The binder covered a largely hydrophobic stretch of β-sheet on a bacterial cupin, together with the loops around it and a short helix near the target's N-terminus. It was an 88-residue minibinder that laid two helices across this surface. Every effect on binding described here came from a computational assessment of a modelled structure, and nothing was measured.

Target sequence: MDSPETLLAPMTGAEHRLVGGVQLDFVKAGDARVKRMIYPPGFKWSTHMKPIVGTDLCMHAHLGFLAKGRLHIVYADGITEDLIAPQVVAIEPGHDGWVVGEEPAVLIEFDFEKETLSRLGMDTFHHHRLLPKAE

Starting binder sequence: SKLERMIKELEEIIKKLKQFIAILERILQYVIRLKKEQEAIGSPEAKEIAAEAKRIIKILRIGIKVLKEWLKDFEEELKQLKEKLAAQ

The two are predicted to dock like this:
């Protein structure tokens, strides 16, 4: 019992998928989704998701909340982030990332269409500009 | 104890999820204001931006509602864990 049960259980109202080893629960909100992702230990985007997605780096913006675990993020420009739960996060497009350690990473995020973020100026977020730093 | 550590973990999760929801609510208010300002301008470009803002407002309202439902689920688990601790 290392995690609160609700954190890993099926999310209320959500559809469930398994993609690249990642457990994904999501609810549609128009064109967007509210997601809970469970990234397993050993997960690395460039290993497990890149063959499915086909881009060099993850081009998704992740505006969300890291509820459990630890993620290491590497951006195209060489900037890195170590994200340790619990923490509100903003992860900009153009990254690779992986789970650090032997616990899964659990991310709850709001997934907007990329063009929508750009039209509202949200795609210019650095990892801390939109969200307050974790205490 | 394990139970006490789990309660503390869940309290932090709830705190941070509330912060996330609050940020989304601030974004919602910004987009509502943007829509009104663009409607007042009324140019073809402003009308297009206002229409996009209207769509985003709807998306944010739905998503915030979902996140608040998930927050309630976490809060219910916290209540149950605290009751277990008090019964020890």
């Amino acid at each position: 019992m290392d995690s609160p049960e609700t954190l890993l259980a099926p999310m209320t109202g959500a559809e469930h998928r398994l993609v690249g080893g990642v457990q994904l629960d999501f609810v549609k909100a128009g064109d967007a989704r509210v997601k809970r992702m469970i990234y397993p230990p050993g997960f690395k985007w460039s290993t497990h998701m890149k063959p499915i997605v086909g881009t060099d780096l993850c081009m998704h913006a992740h505006l969300g909340f890291l509820a459990k675990g630890r993620l290491h993020i590497v951006y195209a420009d060489g900037i890195t982030e170590d994200l340790i739960a619990p923490q509100v996060v903003a992860i900009e497009p153009g990254h690779d990332g992986w789970v650090v350690g032997e616990e899964p990473a659990v991310l709850i995020e709001f997934d907007f269409e990329k063009e929508t973020l750009s039209r509202l100026g949200m795609d210019t977020f650095h990892h801390h500009r939109l969200l307050p730093k974790a205490e | 104890s394990k139970l006490e550590r789990m309660i503390k973990e869940l309290e932090e999760i709830i705190k941070k999820l509330k912060q996330f929801i609050a940020i989304l609510e601030r974004i919602l208010q910004y987009v509502i204001r943007l829509k009104k300002e663009q409607e007042a301008i009324g140019s073809p470009e402003a009308k297009e931006i206002a229409a996009e803002a209207k769509r985003i407002i709807k998306i944010l309202r739905i998503g915030i509602k979902v996140l608040k439902e998930w927050l309630k689920d976490f809060e219910e688990e916290l209540k149950q864990l605290k009751e277990k601790l008090a019964a020890q």

Each trial edited the best design so far and was compared with it. In trial 1, I56Y in binder helix 2 gave a predicted gain in binding. The isoleucine had rested against target T116 and L120, and the tyrosine kept both while also reaching the target loop residue F112. The larger ring may have helped by covering more of this edge of the site. The edit was carried forward.

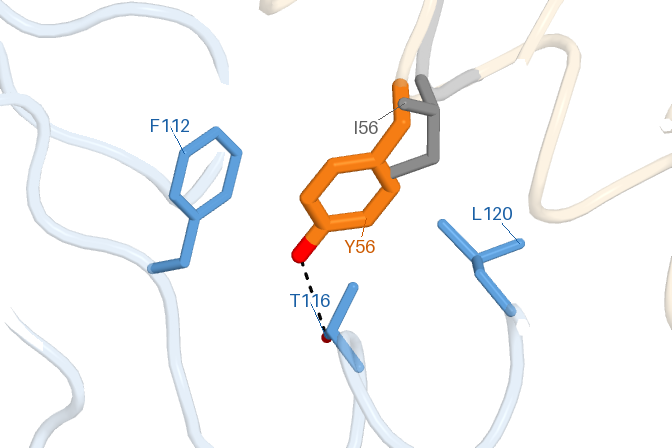
Binder edit I56Y is shown with the old side chain in gray, the new one in orange and target residues F112, T116 and L120 in blue. In every panel, a dashed line is a polar contact in that particular model; the text counts only contacts that most of the models share.

Trial 2, W70F in helix 2, was predicted to weaken binding greatly. The tryptophan had lain against target M11, V34, K35, R36 and I108 and formed a hydrogen bond to the backbone of target T12. Phenylalanine reached only target T6, M11 and I108, and binder F74 lost its own contact with I108. An aromatic ring alone appeared insufficient, probably because phenylalanine is smaller and lacks the indole NH. The tryptophan was kept.

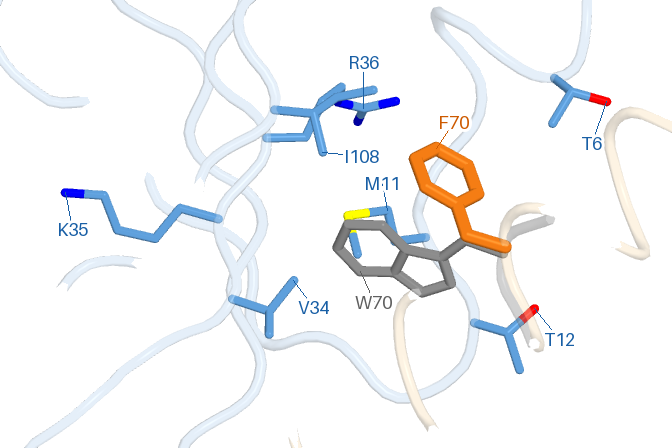
Binder edit W70F is shown with target T6, M11, T12, V34, K35, R36 and I108.

In trial 3, A53M in helix 2 left predicted binding about the same and was not adopted. Alanine had only grazed target L120, and methionine only grazed target R119, so the longer side chain found no substantial surface to bury.

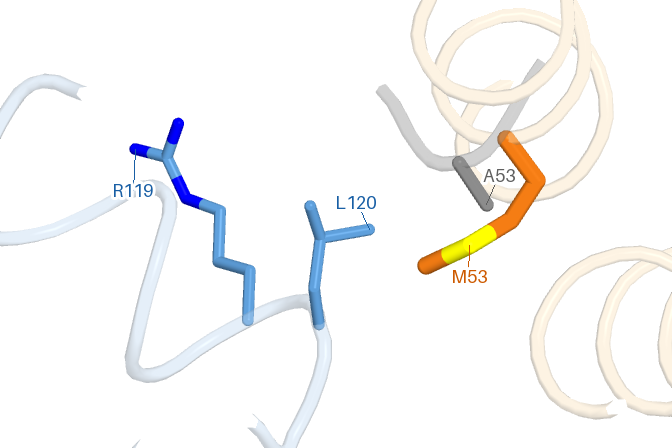
Binder edit A53M is shown near target R119 and L120.

Trial 4 combined K16Y in helix 1 with D73L in helix 2, and the result was expected to be a weaker binder. The tyrosine preserved the lysine's contacts with target F65 and P86, adding target A134 and a hydrogen bond to the backbone of target E135. The leucine gave up the aspartate's hydrogen bond to target T12 and merely brushed target T6, while binder V66 lost contact with target V34. The losses may have outweighed the additions, but neither edit was tested alone. Both were dropped.

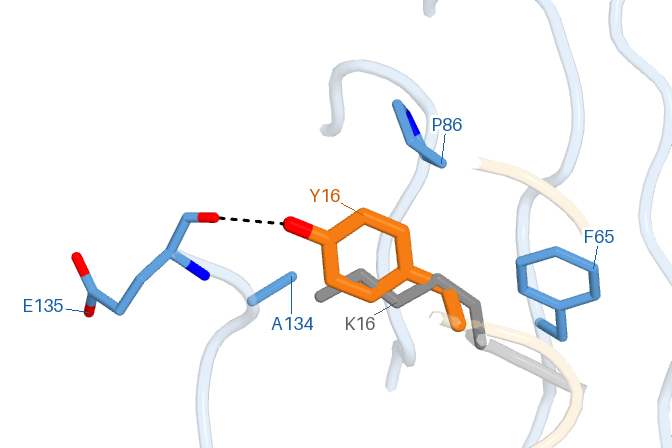
Binder edit K16Y is shown with target F65, P86, A134 and E135.

Q19M in helix 1, the edit of trial 5, was predicted to be tolerated, with no clear gain. Glutamine had made a marginal contact with target V88, and methionine was similarly peripheral to target V88 and P132. The glutamine stayed.

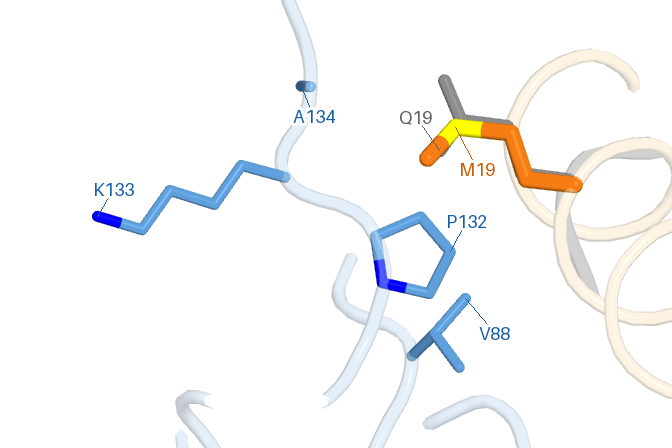
Binder edit Q19M is shown near target V88, P132, K133 and A134.

Trial 6 placed M6T near the start of helix 1, with no appreciable change in predicted binding. Methionine had touched the target loop residues S3 and P4, whereas the shorter threonine touched only P4. The S3 contact therefore seemed to contribute little. The edit was not retained.

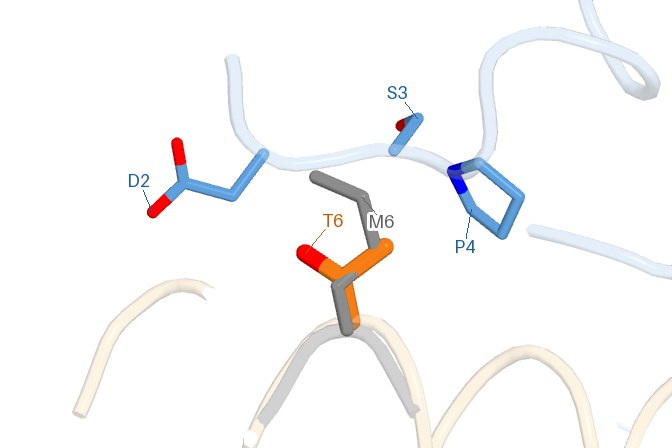
Binder edit M6T is shown with target D2, S3 and P4.

In trial 7, L10F and F20G, both in helix 1, produced a large predicted loss. Binder L10 had contacted target P4, and binder F20 had spread over the target strand residues L63, G64, F65, E109 and F110. The variant could not be placed reliably on the target, so its contacts were unknown. Replacing a central aromatic ring with glycine, which also destabilizes helices, was a plausible cause, although L10F may have contributed. Neither edit was kept.

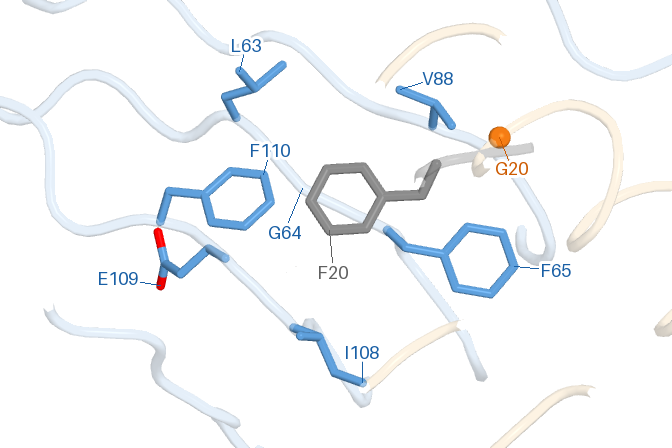
Binder edit F20G is shown with target L63, G64, F65, V88, I108, E109 and F110.

Trial 8, A53Y, was predicted to be neutral. Where alanine had skimmed target L120, tyrosine made no consistent contact. Nearby, binder Y56 gained packing and a hydrogen bond with target R119 but lost target F112, changes that may have offset each other. Alanine was retained.

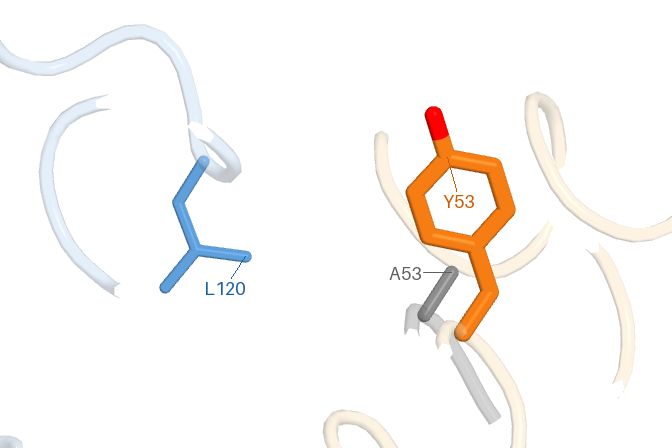
Binder edit A53Y is shown near target L120.

Trial 9 paired I13M in helix 1 with E77A in helix 2 and was predicted to be severely damaging. Binder I13 had sat among target P4, L7 and F65. Binder E77 had hydrogen-bonded to the backbone of target E5 and T6 and to the T6 side chain, an arrangement typical of a carboxylate capping the start of a helix. Alanine cannot make these bonds, but no dependable model of the complex emerged and the effects of the two edits could not be separated. Both were discarded.

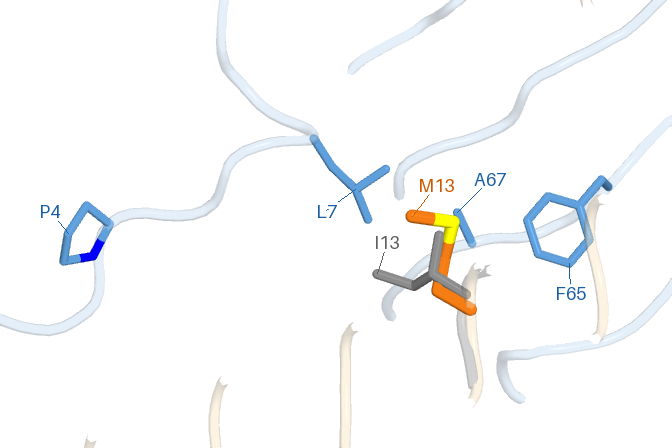
Binder edit I13M is shown with target P4, L7, F65 and A67.

With I23F in helix 1 and E77H, the design in trial 10 was expected to be a much weaker binder. Binder position 23 exchanged target V88, L131 and P132 for L63, F125 and L130. Histidine still contacted target P4, E5 and T6 and hydrogen-bonded to T6, but lacked the glutamate's bonds to the backbone. Binder M6 also lost target S3 and P4, suggesting a looser hold on the target's N-terminal segment, though I23F could have shared responsibility. The pair was not adopted.

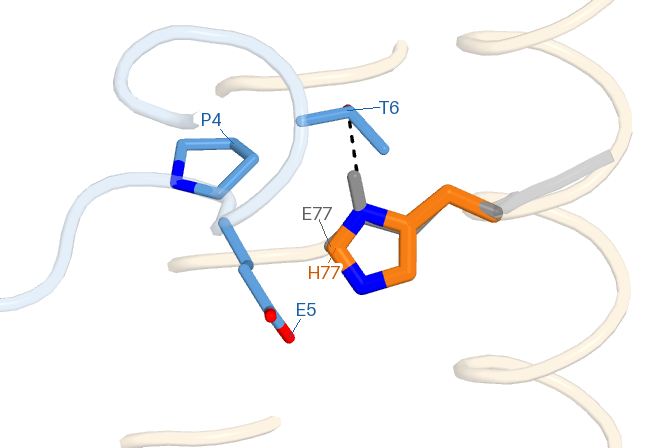
Binder edit E77H is shown with target P4, E5 and T6.

In trial 11, L10Y and E77L were together predicted to weaken binding sharply. The tyrosine traded packing against target P4 for a hydrogen bond to the backbone of target L7. Leucine at binder position 77 scarcely reached target P4 and T6 and made none of the glutamate's hydrogen bonds, while binder E9 and I13 lost contact with target P4. The new bond apparently did not compensate, and both edits were dropped.

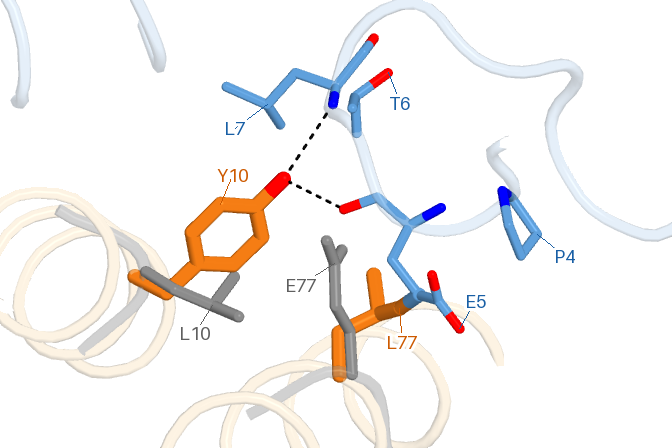
Binder edits E77L and L10Y are shown with target P4, E5, T6 and L7.

Trial 12 introduced V31Y in helix 1 together with E77K, a combination expected to hurt binding. Valine had barely reached target M122, whereas tyrosine lay against target L120 and hydrogen-bonded to the backbone of target R119. Lysine removed the like-charge pairing with target E5 but only rested against target T6, without hydrogen bonds. Those bonds probably mattered more than the charge repulsion, although the paired edit left this uncertain. Neither change was retained.

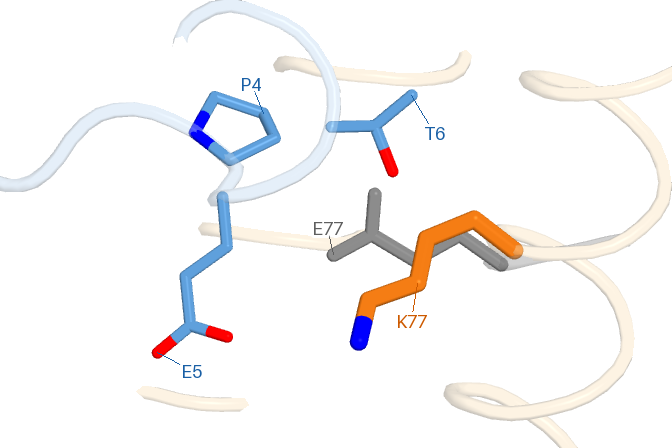
Binder edit E77K is shown with target P4, E5 and T6.

In trial 13, E76K in helix 2 brought neither a predicted gain nor a loss and was not kept. Neither side chain engaged the target consistently, which probably explained why the charge could be reversed immediately beside binder E77.

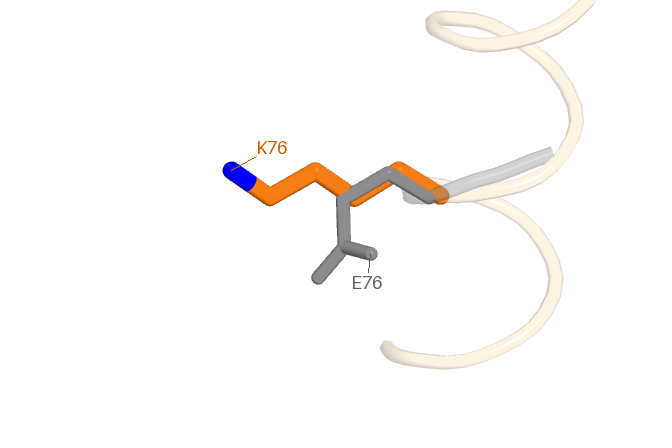
Binder edit E76K is shown with no target residue close enough to be drawn.

Trial 14, I59S in helix 2, was predicted to strengthen binding greatly. Isoleucine had made nonpolar contacts with target A29 and F110. Serine instead hydrogen-bonded to the backbone of target A29 and D31, where a strand runs into a short turn. Turns often expose backbone groups, and a small hydroxyl side chain probably satisfied these while allowing a close approach. The edit was carried forward alongside I56Y.

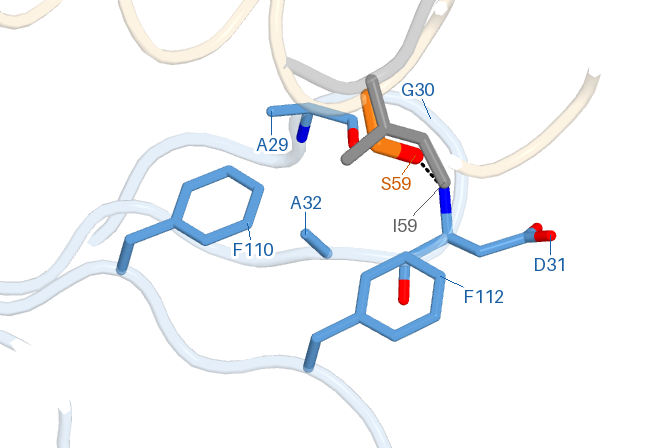
Binder edit I59S is shown with target A29, G30, D31, A32, F110 and F112.

Trial 15 combined K16G with Y56K and was predicted to be advantageous. Binder K16 had contacted target F65, P86 and Q87, whereas glycine only brushed target F65 and V88. Binder Y56 had by then covered target F110, F112, L117, L120 and M122, of which lysine kept only F112. Elsewhere, binder F20 gained target V88 and I108 and binder I23 gained V88, while binder L17, Y30 and L34 lost contacts. Helix 1 may have settled differently on the sheet, but the contacts at the edited positions did not explain the gain, and neither edit could be credited alone. Both were carried forward.

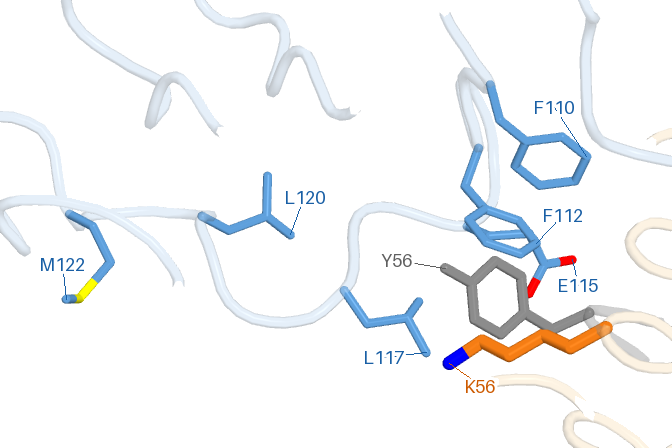
Binder edit Y56K is shown with target F110, F112, E115, L117, L120 and M122.

In trial 16, E12R and R26K in helix 1 left predicted binding essentially unchanged. Arginine at binder position 12 turned a glancing contact with target P86 into packing, while lysine at position 26 lost a faint contact with target P132. Binder I13 also lost target F65. These small changes may have cancelled out, and neither edit was adopted.

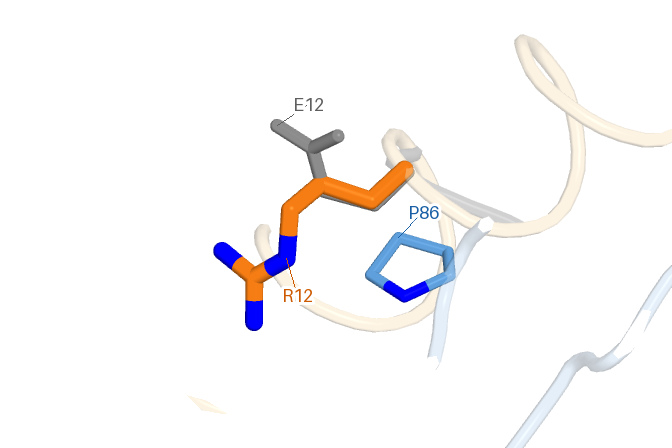
Binder edit E12R is shown with target P86.

D73T, tested in trial 17, was predicted to be tolerated without benefit. Threonine lost the aspartate's hydrogen bond to target T12 and only skimmed target T6 and T12. That bond thus seemed dispensable in this design, which cautioned against attributing the outcome of trial 4 to its loss alone. The aspartate stayed.

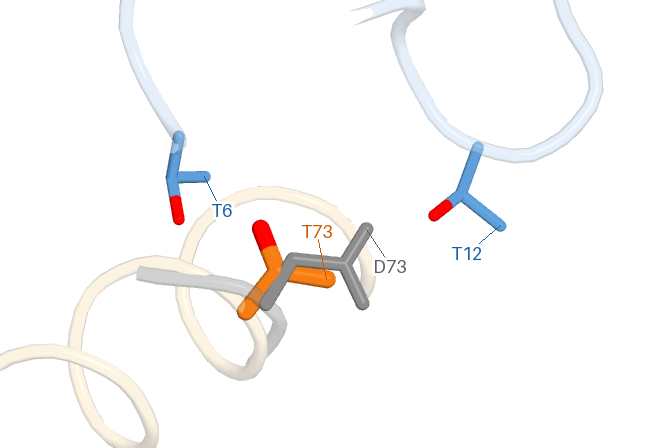
Binder edit D73T is shown with target T6 and T12.

Trial 18, K56E, was expected neither to help nor to hurt. Lysine had leaned on target F112, whereas glutamate packed against and hydrogen-bonded to target T116 and formed a salt bridge with target R119. Binder E52 also paired with R119, and binder F20 lost target I108. The new polar interactions may have done little more than replace those with water. The lysine was retained.

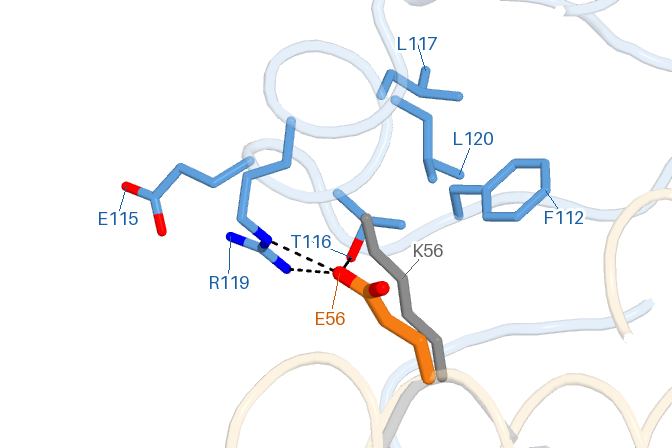
Binder edit K56E is shown with target F112, E115, T116, L117, R119 and L120.

The best design overall was that of trial 15. It differed from the start by K16G, I56K and I59S, had a confidently modelled interface and was expected to be a much stronger binder.

Final binder sequence: SKLERMIKELEEIIKGLKQFIAILERILQYVIRLKKEQEAIGSPEAKEIAAEAKRKIKSLRIGIKVLKEWLKDFEEELKQLKEKLAAQ

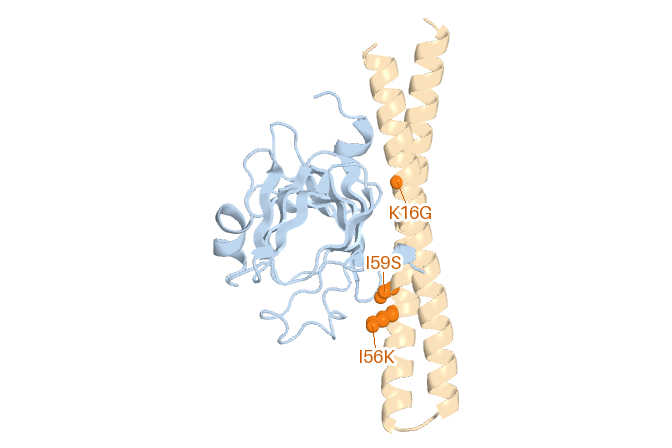
The final complex is shown with the target in pale blue, the binder in pale orange and the side chains that differ from the start as orange spheres.

Overall, the predictions favored a binder that covered the target's sheet with large hydrophobic side chains and met exposed backbone with polar ones. Binder F20 lay over target L63 to F65, V88 and I108 to F110, and binder W70 lay against target M11, V34 to R36 and I108, with binder I13, L24, L60, V66 and F74 extending the nonpolar surface. Single edits supported tryptophan over phenylalanine at binder position 70, and serine over isoleucine at position 59, facing the turn at target A29 to D31. Glutamate appeared preferable at binder position 77, where it bonded to target E5 and T6. Every design that replaced it fared worse, although each carried a second edit.

The predictions therefore argued against shrinking binder W70 and, with less certainty, against removing the ring of F20 or the carboxylate of E77. Binder position 56 accepted either charge, and the edits tried at positions 6, 12, 19, 26, 53 and 76 made little difference. Added bulk or extra contacts at the rim did not reliably improve predicted binding, and the largest predicted gain came from a small side chain that hydrogen-bonded to the target's backbone.